Substitutions in a minibinder against a Panacea domain protein

The target is the antitoxin SocA-like Panacea domain-containing protein.

Target sequence: MKQKERLKWFCNEILRRKLSLDDFDDKLIIQKAVYIAQKLGMDFNYNFGWHVRGVYSSALTVDIYEINDQDLEYSPSPKEREIAEKLLTIRNVFGHISRTFELISTVMYAREDRGMKDSEITEFVKIVKPWFSEKEIERAIQESYKLN

Starting binder: MSKKEIKEAIEFLEKVLEELEKNPEISEEELNALNRALFGLAIEVIKDRSNKELSNKLISLLKRLMRIVYELADKEEDSEDEYDLESYYDKHS

The predicted pose of the binder on its target:
Amino acid sequence: MKQKERLKWFCNEILRRKLSLDDFDDKLIIQKAVYIAQKLGMDFNYNFGWHVRGVYSSALTVDIYEINDQDLEYSPSPKEREIAEKLLTIRNVFGHISRTFELISTVMYAREDRGMKDSEITEFVKIVKPWFSEKEIERAIQESYKLN
Amino acid sequence: MSKKEIKEAIEFLEKVLEELEKNPEISEEELNALNRALFGLAIEVIKDRSNKELSNKLISLLKRLMRIVYELADKEEDSEDEYDLESYYDKHS
């Protein structure tokens, strides 16, 4: 019940504006942000897999479309606010929210869902996301540890 | 997987990509399956640091796949910056 209200609040918080269903970047940003938030302890209970554009949950997409035109209110807990603030703090580490969340979520997926150690993560991400430099990847590993 | 098996899989997937580039008819499910095949090869390749040539080939294949994904999902128009993904991300901030 409150999960949809929380999702709506979280989308507005992370984007700092209303999510646009016509904006493919907005939907991808939210996919990554929710993935990261779940790993930090804000459990939306979505199952994420590896998609052509990185971590993705089709159930999350369904819920985004369902709630986007609804007027939902939510009062986040202190822990939920803390998690959202962590994401907002890092959102511009690599200049763009979409770039930052793509790289951070990829690193966390490799480590937490695939069990890779840091040296493996760097080599893996160089292959599957070759538009990121080794320096960016190594920083993203460091930033992902800071989030916990 | 042996290095020979990895090379053969890469050659097969390159042929699949060549056909897709000529005739881009593929479902989202098939795109994701192709991506997972390349993902699996990436996991195998990173197990042995002597696989640098194979890693470079996989990077090339993934860049080609991503170009196809962008062309099928977002635009029929050809972006001058599609081949420079780093520049593309900078423009979409």

Every structure here, and every gain, loss or lack of change in affinity, is computed rather than measured.

Q: What does N32T+N35M do to the starting binder?

A: Predicted affinity decreases sharply. Both asparagines, in the binder's second helix, hydrogen bond to a target loop: N32 to H51 and the V52 backbone, N35 to the H51 backbone. Replacing both amides leaves no reliable pose, and either substitution could be responsible. The starting binder remains the template, the best design so far.

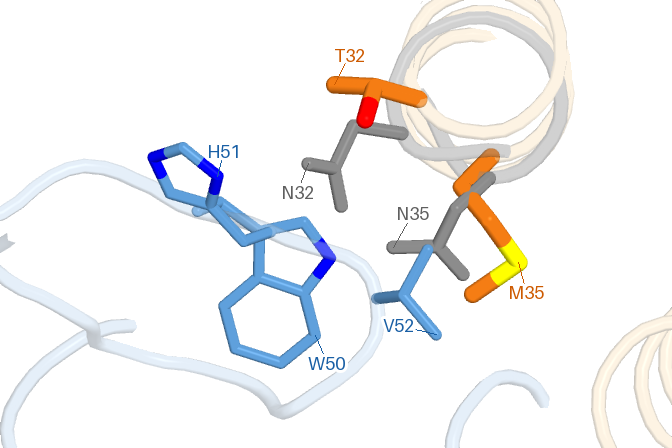
N32T+N35M near target W50, H51 and V52, with old side chains gray, new ones orange and target residues blue. The close-ups each come from a single predicted structure, whose polar contacts are dashed; the text follows the consensus of the predictions, so the two can differ.

Q: What about N35A alone?

A: Predicted affinity increases. Alanine gives up the hydrogen bond but still rests against target V52. The binder shifts, and its R36 gains a hydrogen bond to the target's W50 backbone, so a small side chain may allow a better seating. N35A enters the template.

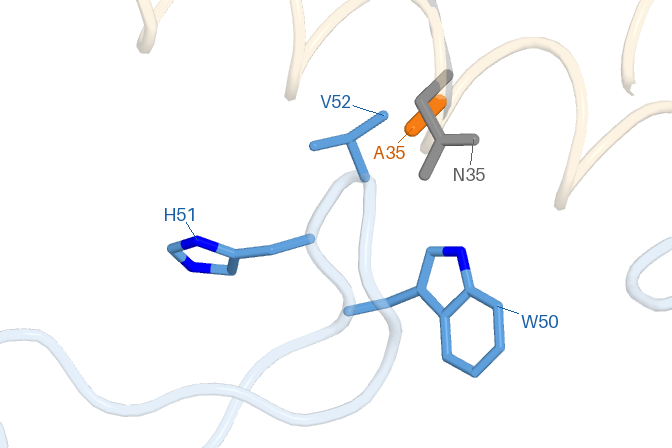
N35A beside target W50, H51 and V52.

Q: How does L58F fare?

A: It is computed to be strongly unfavorable. L58, in the binder's third helix, lies against target I127. Phenylalanine gives no dependable pose, perhaps because its rigid ring cannot fit the space leucine fills.

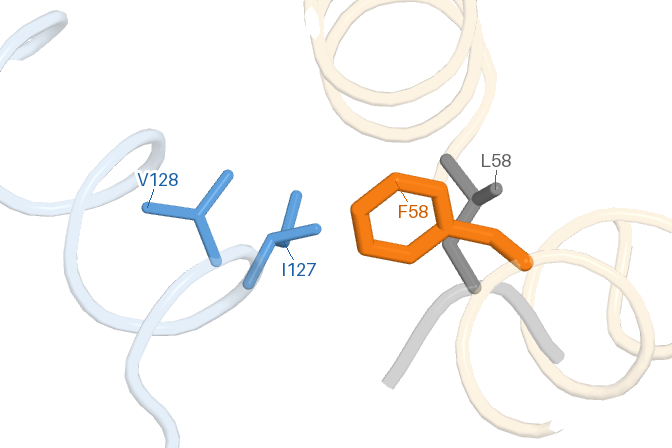
L58F with target I127 and V128.

Q: What happens with F39A+E86L?

A: Predicted affinity increases greatly. Binder F39, in the second helix, touched target W50, Y109, R114 and F124. Alanine keeps W50 and F124, the pose moves, and binder Y88 leaves target R99. Loop position 86 makes no lasting contact before or after. Relief of crowding at 39 is a plausible cause, though neither substitution is tested alone. Both join the template.

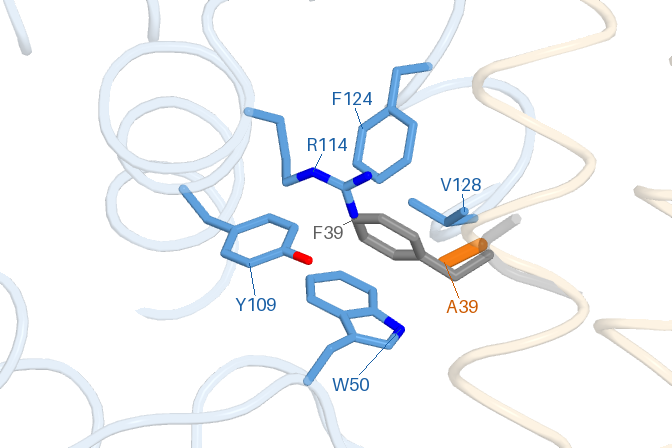
F39A among target W50, Y109, R114, F124 and V128.

Q: And R36F+Y89F?

A: The pair is computed to be unfavorable. Binder R36 lay against target W50 and hydrogen bonded to its backbone. Phenylalanine cannot make that bond and only grazes W50, Y109 and R114, which may explain the loss. Binder position 89 has no stable contact in either design.

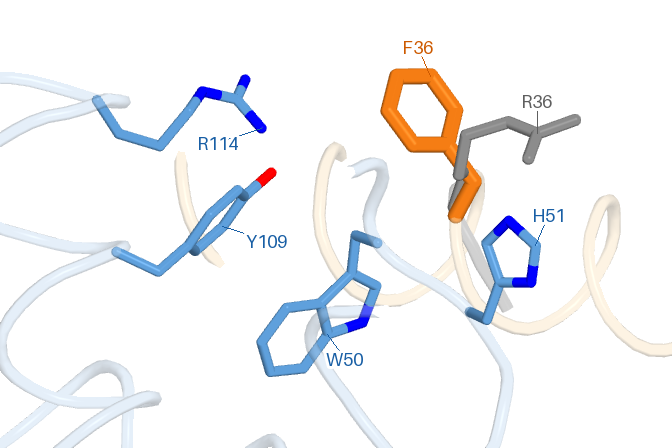
R36F near target W50, H51, Y109 and R114.

Q: What is the effect of L31K+S55W?

A: Predicted affinity decreases steeply. Binder position 31 only brushes target V52 either way. At 55, in the third helix, serine touched target I127, while tryptophan also reaches K126 and the pose changes. Its bulk may push the binder out of place, though the lysine could contribute.

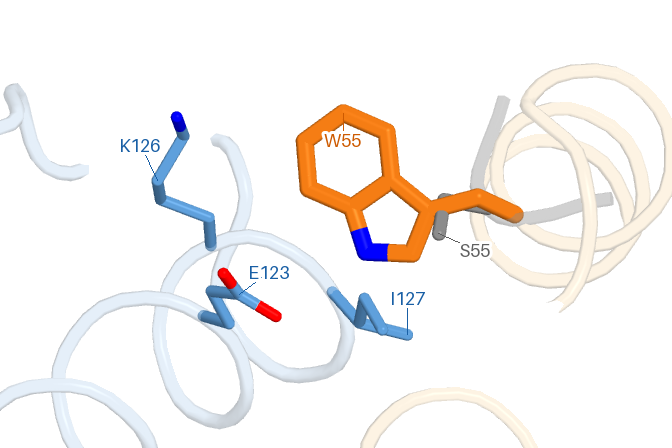
S55W beside target E123, K126 and I127.

Q: What does E82P do?

A: Predicted affinity is essentially unchanged. This binder loop position goes from no lasting contact to a faint one with target F24, and binder L62 picks up target W131. Neither brings a clear benefit, and the template stays.

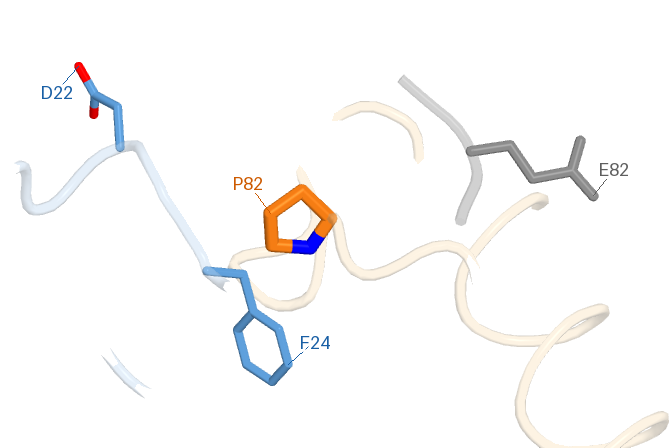
E82P near target D22 and F24, with the old binder laid onto the new pose.

Q: How about I46V+K91R?

A: The computed effect is neutral. Binder I46, in the second helix, touched target E120, E123 and F124. The shorter valine keeps E123 and F124 in a shifted pose, suggesting that the extra carbon is dispensable. Binder position 91 has no stable contact with either side chain. Neither substitution is kept.

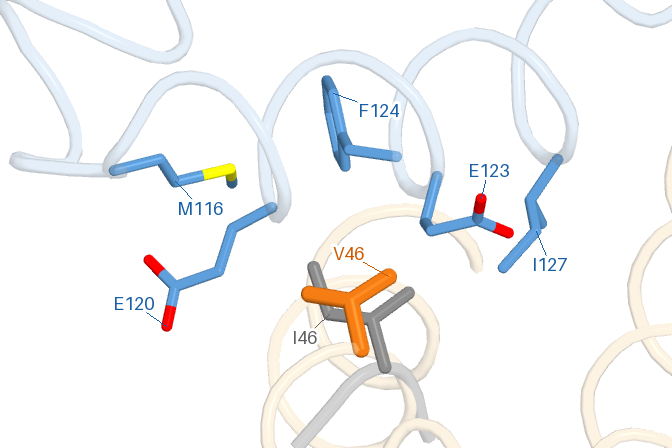
I46V with target M116, E120, E123, F124 and I127.

Q: What comes of N32F+S55I?

A: This design is computed to be highly unfavorable, and its pose is uncertain. Phenylalanine cannot reproduce binder N32's hydrogen bonds to target H51 and V52, while isoleucine adds bulk where binder S55 met target I127. Either could be the problem.

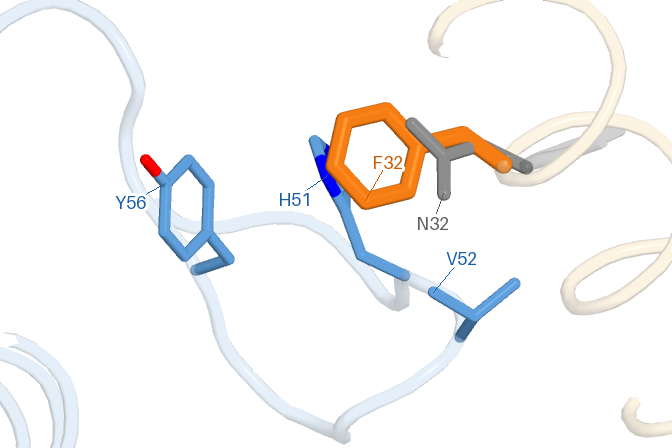
N32F near target H51, V52 and Y56, with the variant laid onto the earlier design's pose.

Q: What does A39V+I43V do?

A: It brings a large decrease in predicted affinity. Binder V39 still touches target W50 and F124, but the pose shifts. One helical turn along, I43 reached target R114, M116 and F124, whereas V43 retains only M116. A branched side chain at 39 may wedge the helix away, although this pair cannot separate the two effects.

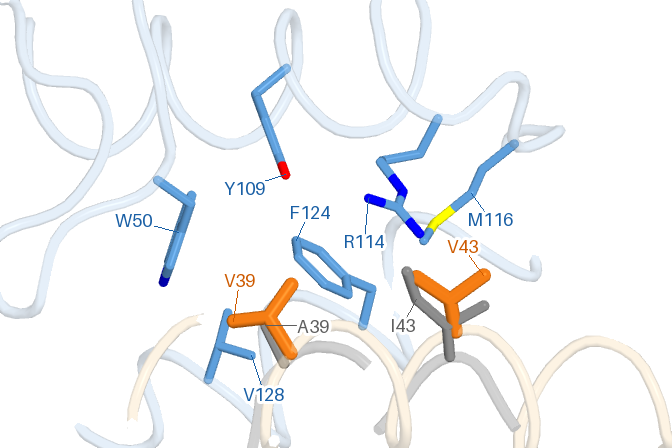
A39V+I43V with target W50, Y109, R114, M116, F124 and V128.

Q: How does R36K+A39G+I46V+Y70L turn out?

A: Predicted affinity decreases. Binder K36 lacks arginine's hydrogen bond to target W50, G39 only skims W50, F124 and V128, and V46 loses E120. Binder L70 drops tyrosine's faint contact with target R53, and as the pose moves, binder V69 leaves target V52. The interface seems to loosen broadly, and glycine may also weaken the helix.

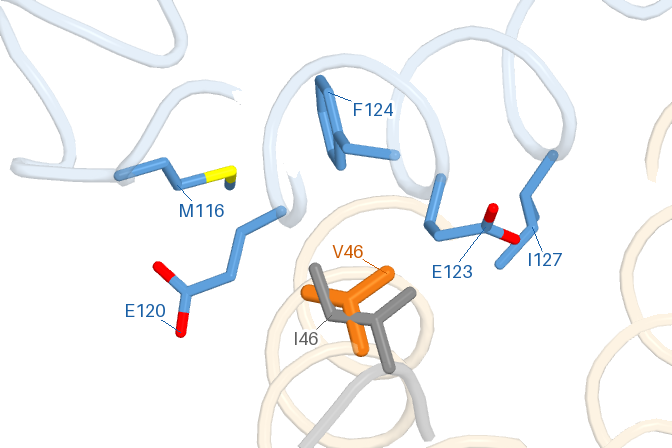
I46V beside target M116, E120, E123, F124 and I127.

Q: What about L31I+A35E+V69M+Y89L?

A: The set is computed to be very unfavorable, with no trustworthy pose. Binder A35 and V69 both rested on target V52, and L31 grazed it, while Y89 had no steady partner. A charged glutamate and a longer methionine may suit that nonpolar spot poorly, but no single substitution can be blamed.

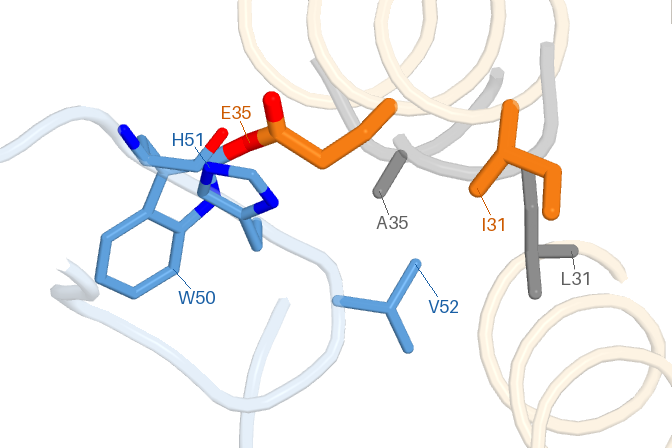
A35E+L31I near target W50, H51 and V52.

Q: What happens with S55V+V69W?

A: Predicted affinity decreases markedly. Binder V55 touches target I127, as serine did, and W69, in the third helix, extends from target V52 to F24 and R53. The contacts alone do not explain the loss, though this is another design that enlarges position 55 and fares poorly.

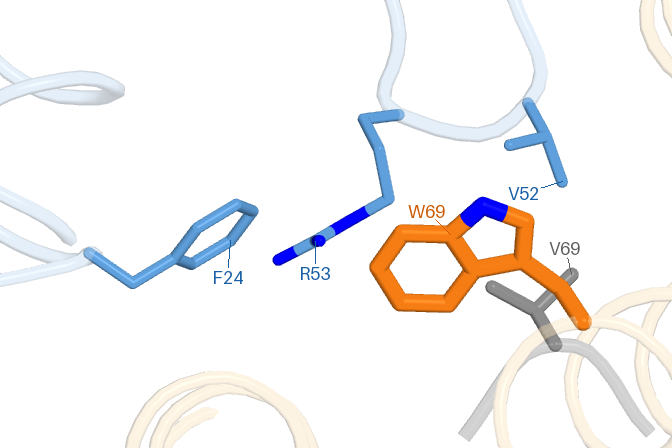
V69W with target F24, V52 and R53.

Q: What is the effect of S87Q?

A: Predicted affinity holds level. Neither serine nor glutamine at this binder loop position engages the target consistently, and the template keeps serine.

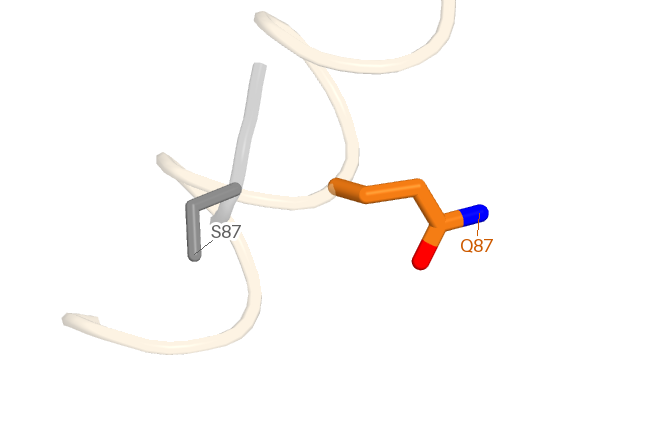
S87Q, with no target residue close enough to draw.

Q: How does R36Q+G40D+I43V+I46V fare?

A: It is computed to be favorable. Binder G40 had no stable contact, but aspartate forms a salt bridge with target R114. Binder Q36 loses the hydrogen bond to target W50 and only brushes W50, Y109 and R114. Both valines keep the target contacts of the isoleucines they replace, which hints that A39V was the trouble in A39V+I43V. The salt bridge is the likeliest source of the gain, though it is not isolated. All four substitutions enter the template.

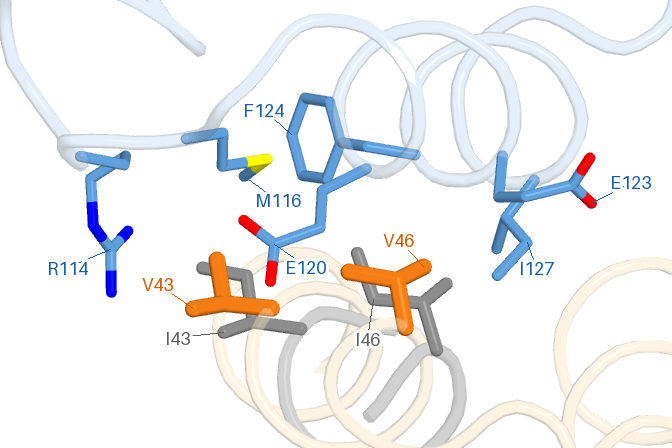
I43V+I46V with target R114, M116, E120, E123, F124 and I127.

Q: And D90A?

A: The prediction shows no real change. This binder loop position has no lasting target contact with or without its charge, and the substitution is not kept.

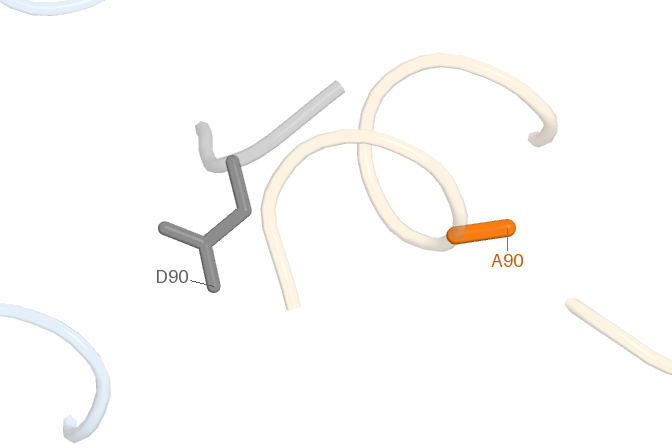
D90A, with the old binder laid onto the new pose and no target residue close enough to draw.

Q: What does N32Y+D40E+V46W+I59W do?

A: Predicted affinity decreases drastically, and no reliable pose emerges. The design replaces binder N32's hydrogen-bonding amide and lengthens the acid paired with target R114. It also puts tryptophans where binder V46 met target E120, E123 and F124, and binder I59 met target K126 and I127. Crowding is plausible, but the causes cannot be separated.

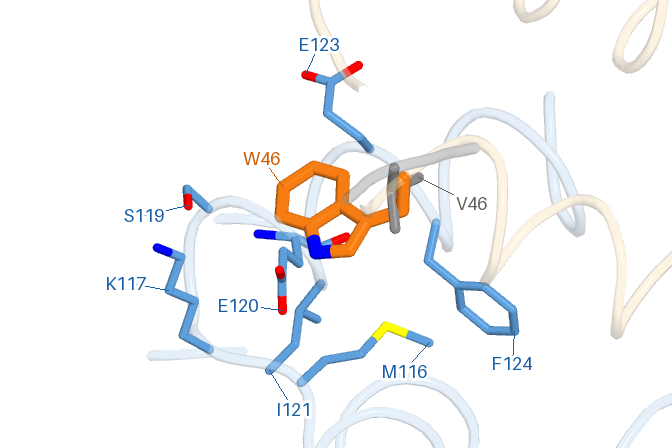
V46W near target M116, E120, E123 and F124, with the variant laid onto the earlier design's pose.

The best design overall carries N35A+R36Q+F39A+G40D+I43V+I46V+E86L. Its predicted affinity is far above that of the starting binder, and its interface is modelled with confidence.

Final binder: MSKKEIKEAIEFLEKVLEELEKNPEISEEELNALAQALADLAVEVVKDRSNKELSNKLISLLKRLMRIVYELADKEEDSEDEYDLLSYYDKHS

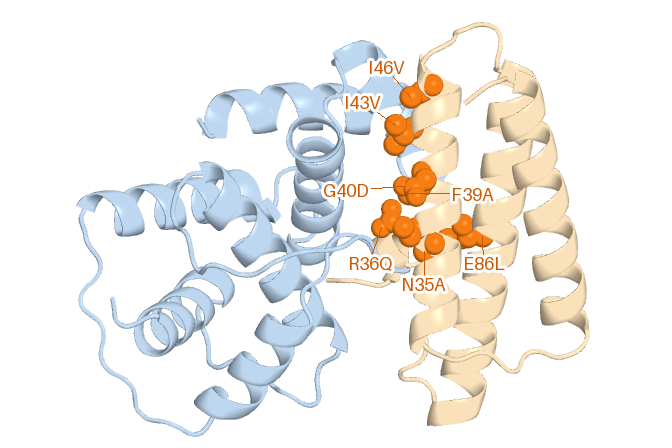
The whole final complex, with the target pale blue, the binder pale orange and side chains that differ from the start as orange spheres.

The predictions favor a binder that meets this target with compact side chains and a few well-placed polar groups. At the target's W50 to V52 loop, they favor hydrogen-bonding asparagine at binder position 32, alanine at 35 and valine at 69. Along target F124, they favor alanine at binder positions 39 and 42 and valine or isoleucine at 43 and 46, with aspartate at 40 to pair with target R114. Binder S55, L58, I59, L62 and K63 cover the target from K126 to P130, where the preferred pattern is a small residue at 55 followed by aliphatic packing.

Binder Y83 and Y89 touch target F24 and W131 in the final model, but nearby loop substitutions at 82, 87 and 90 make little computed difference. The predictions argue against an aromatic ring at 58 and, less firmly because other substitutions came along, against replacing N32 or enlarging positions 35, 39, 55 and 69. Reaching more target residues with a bigger side chain does not by itself raise predicted affinity.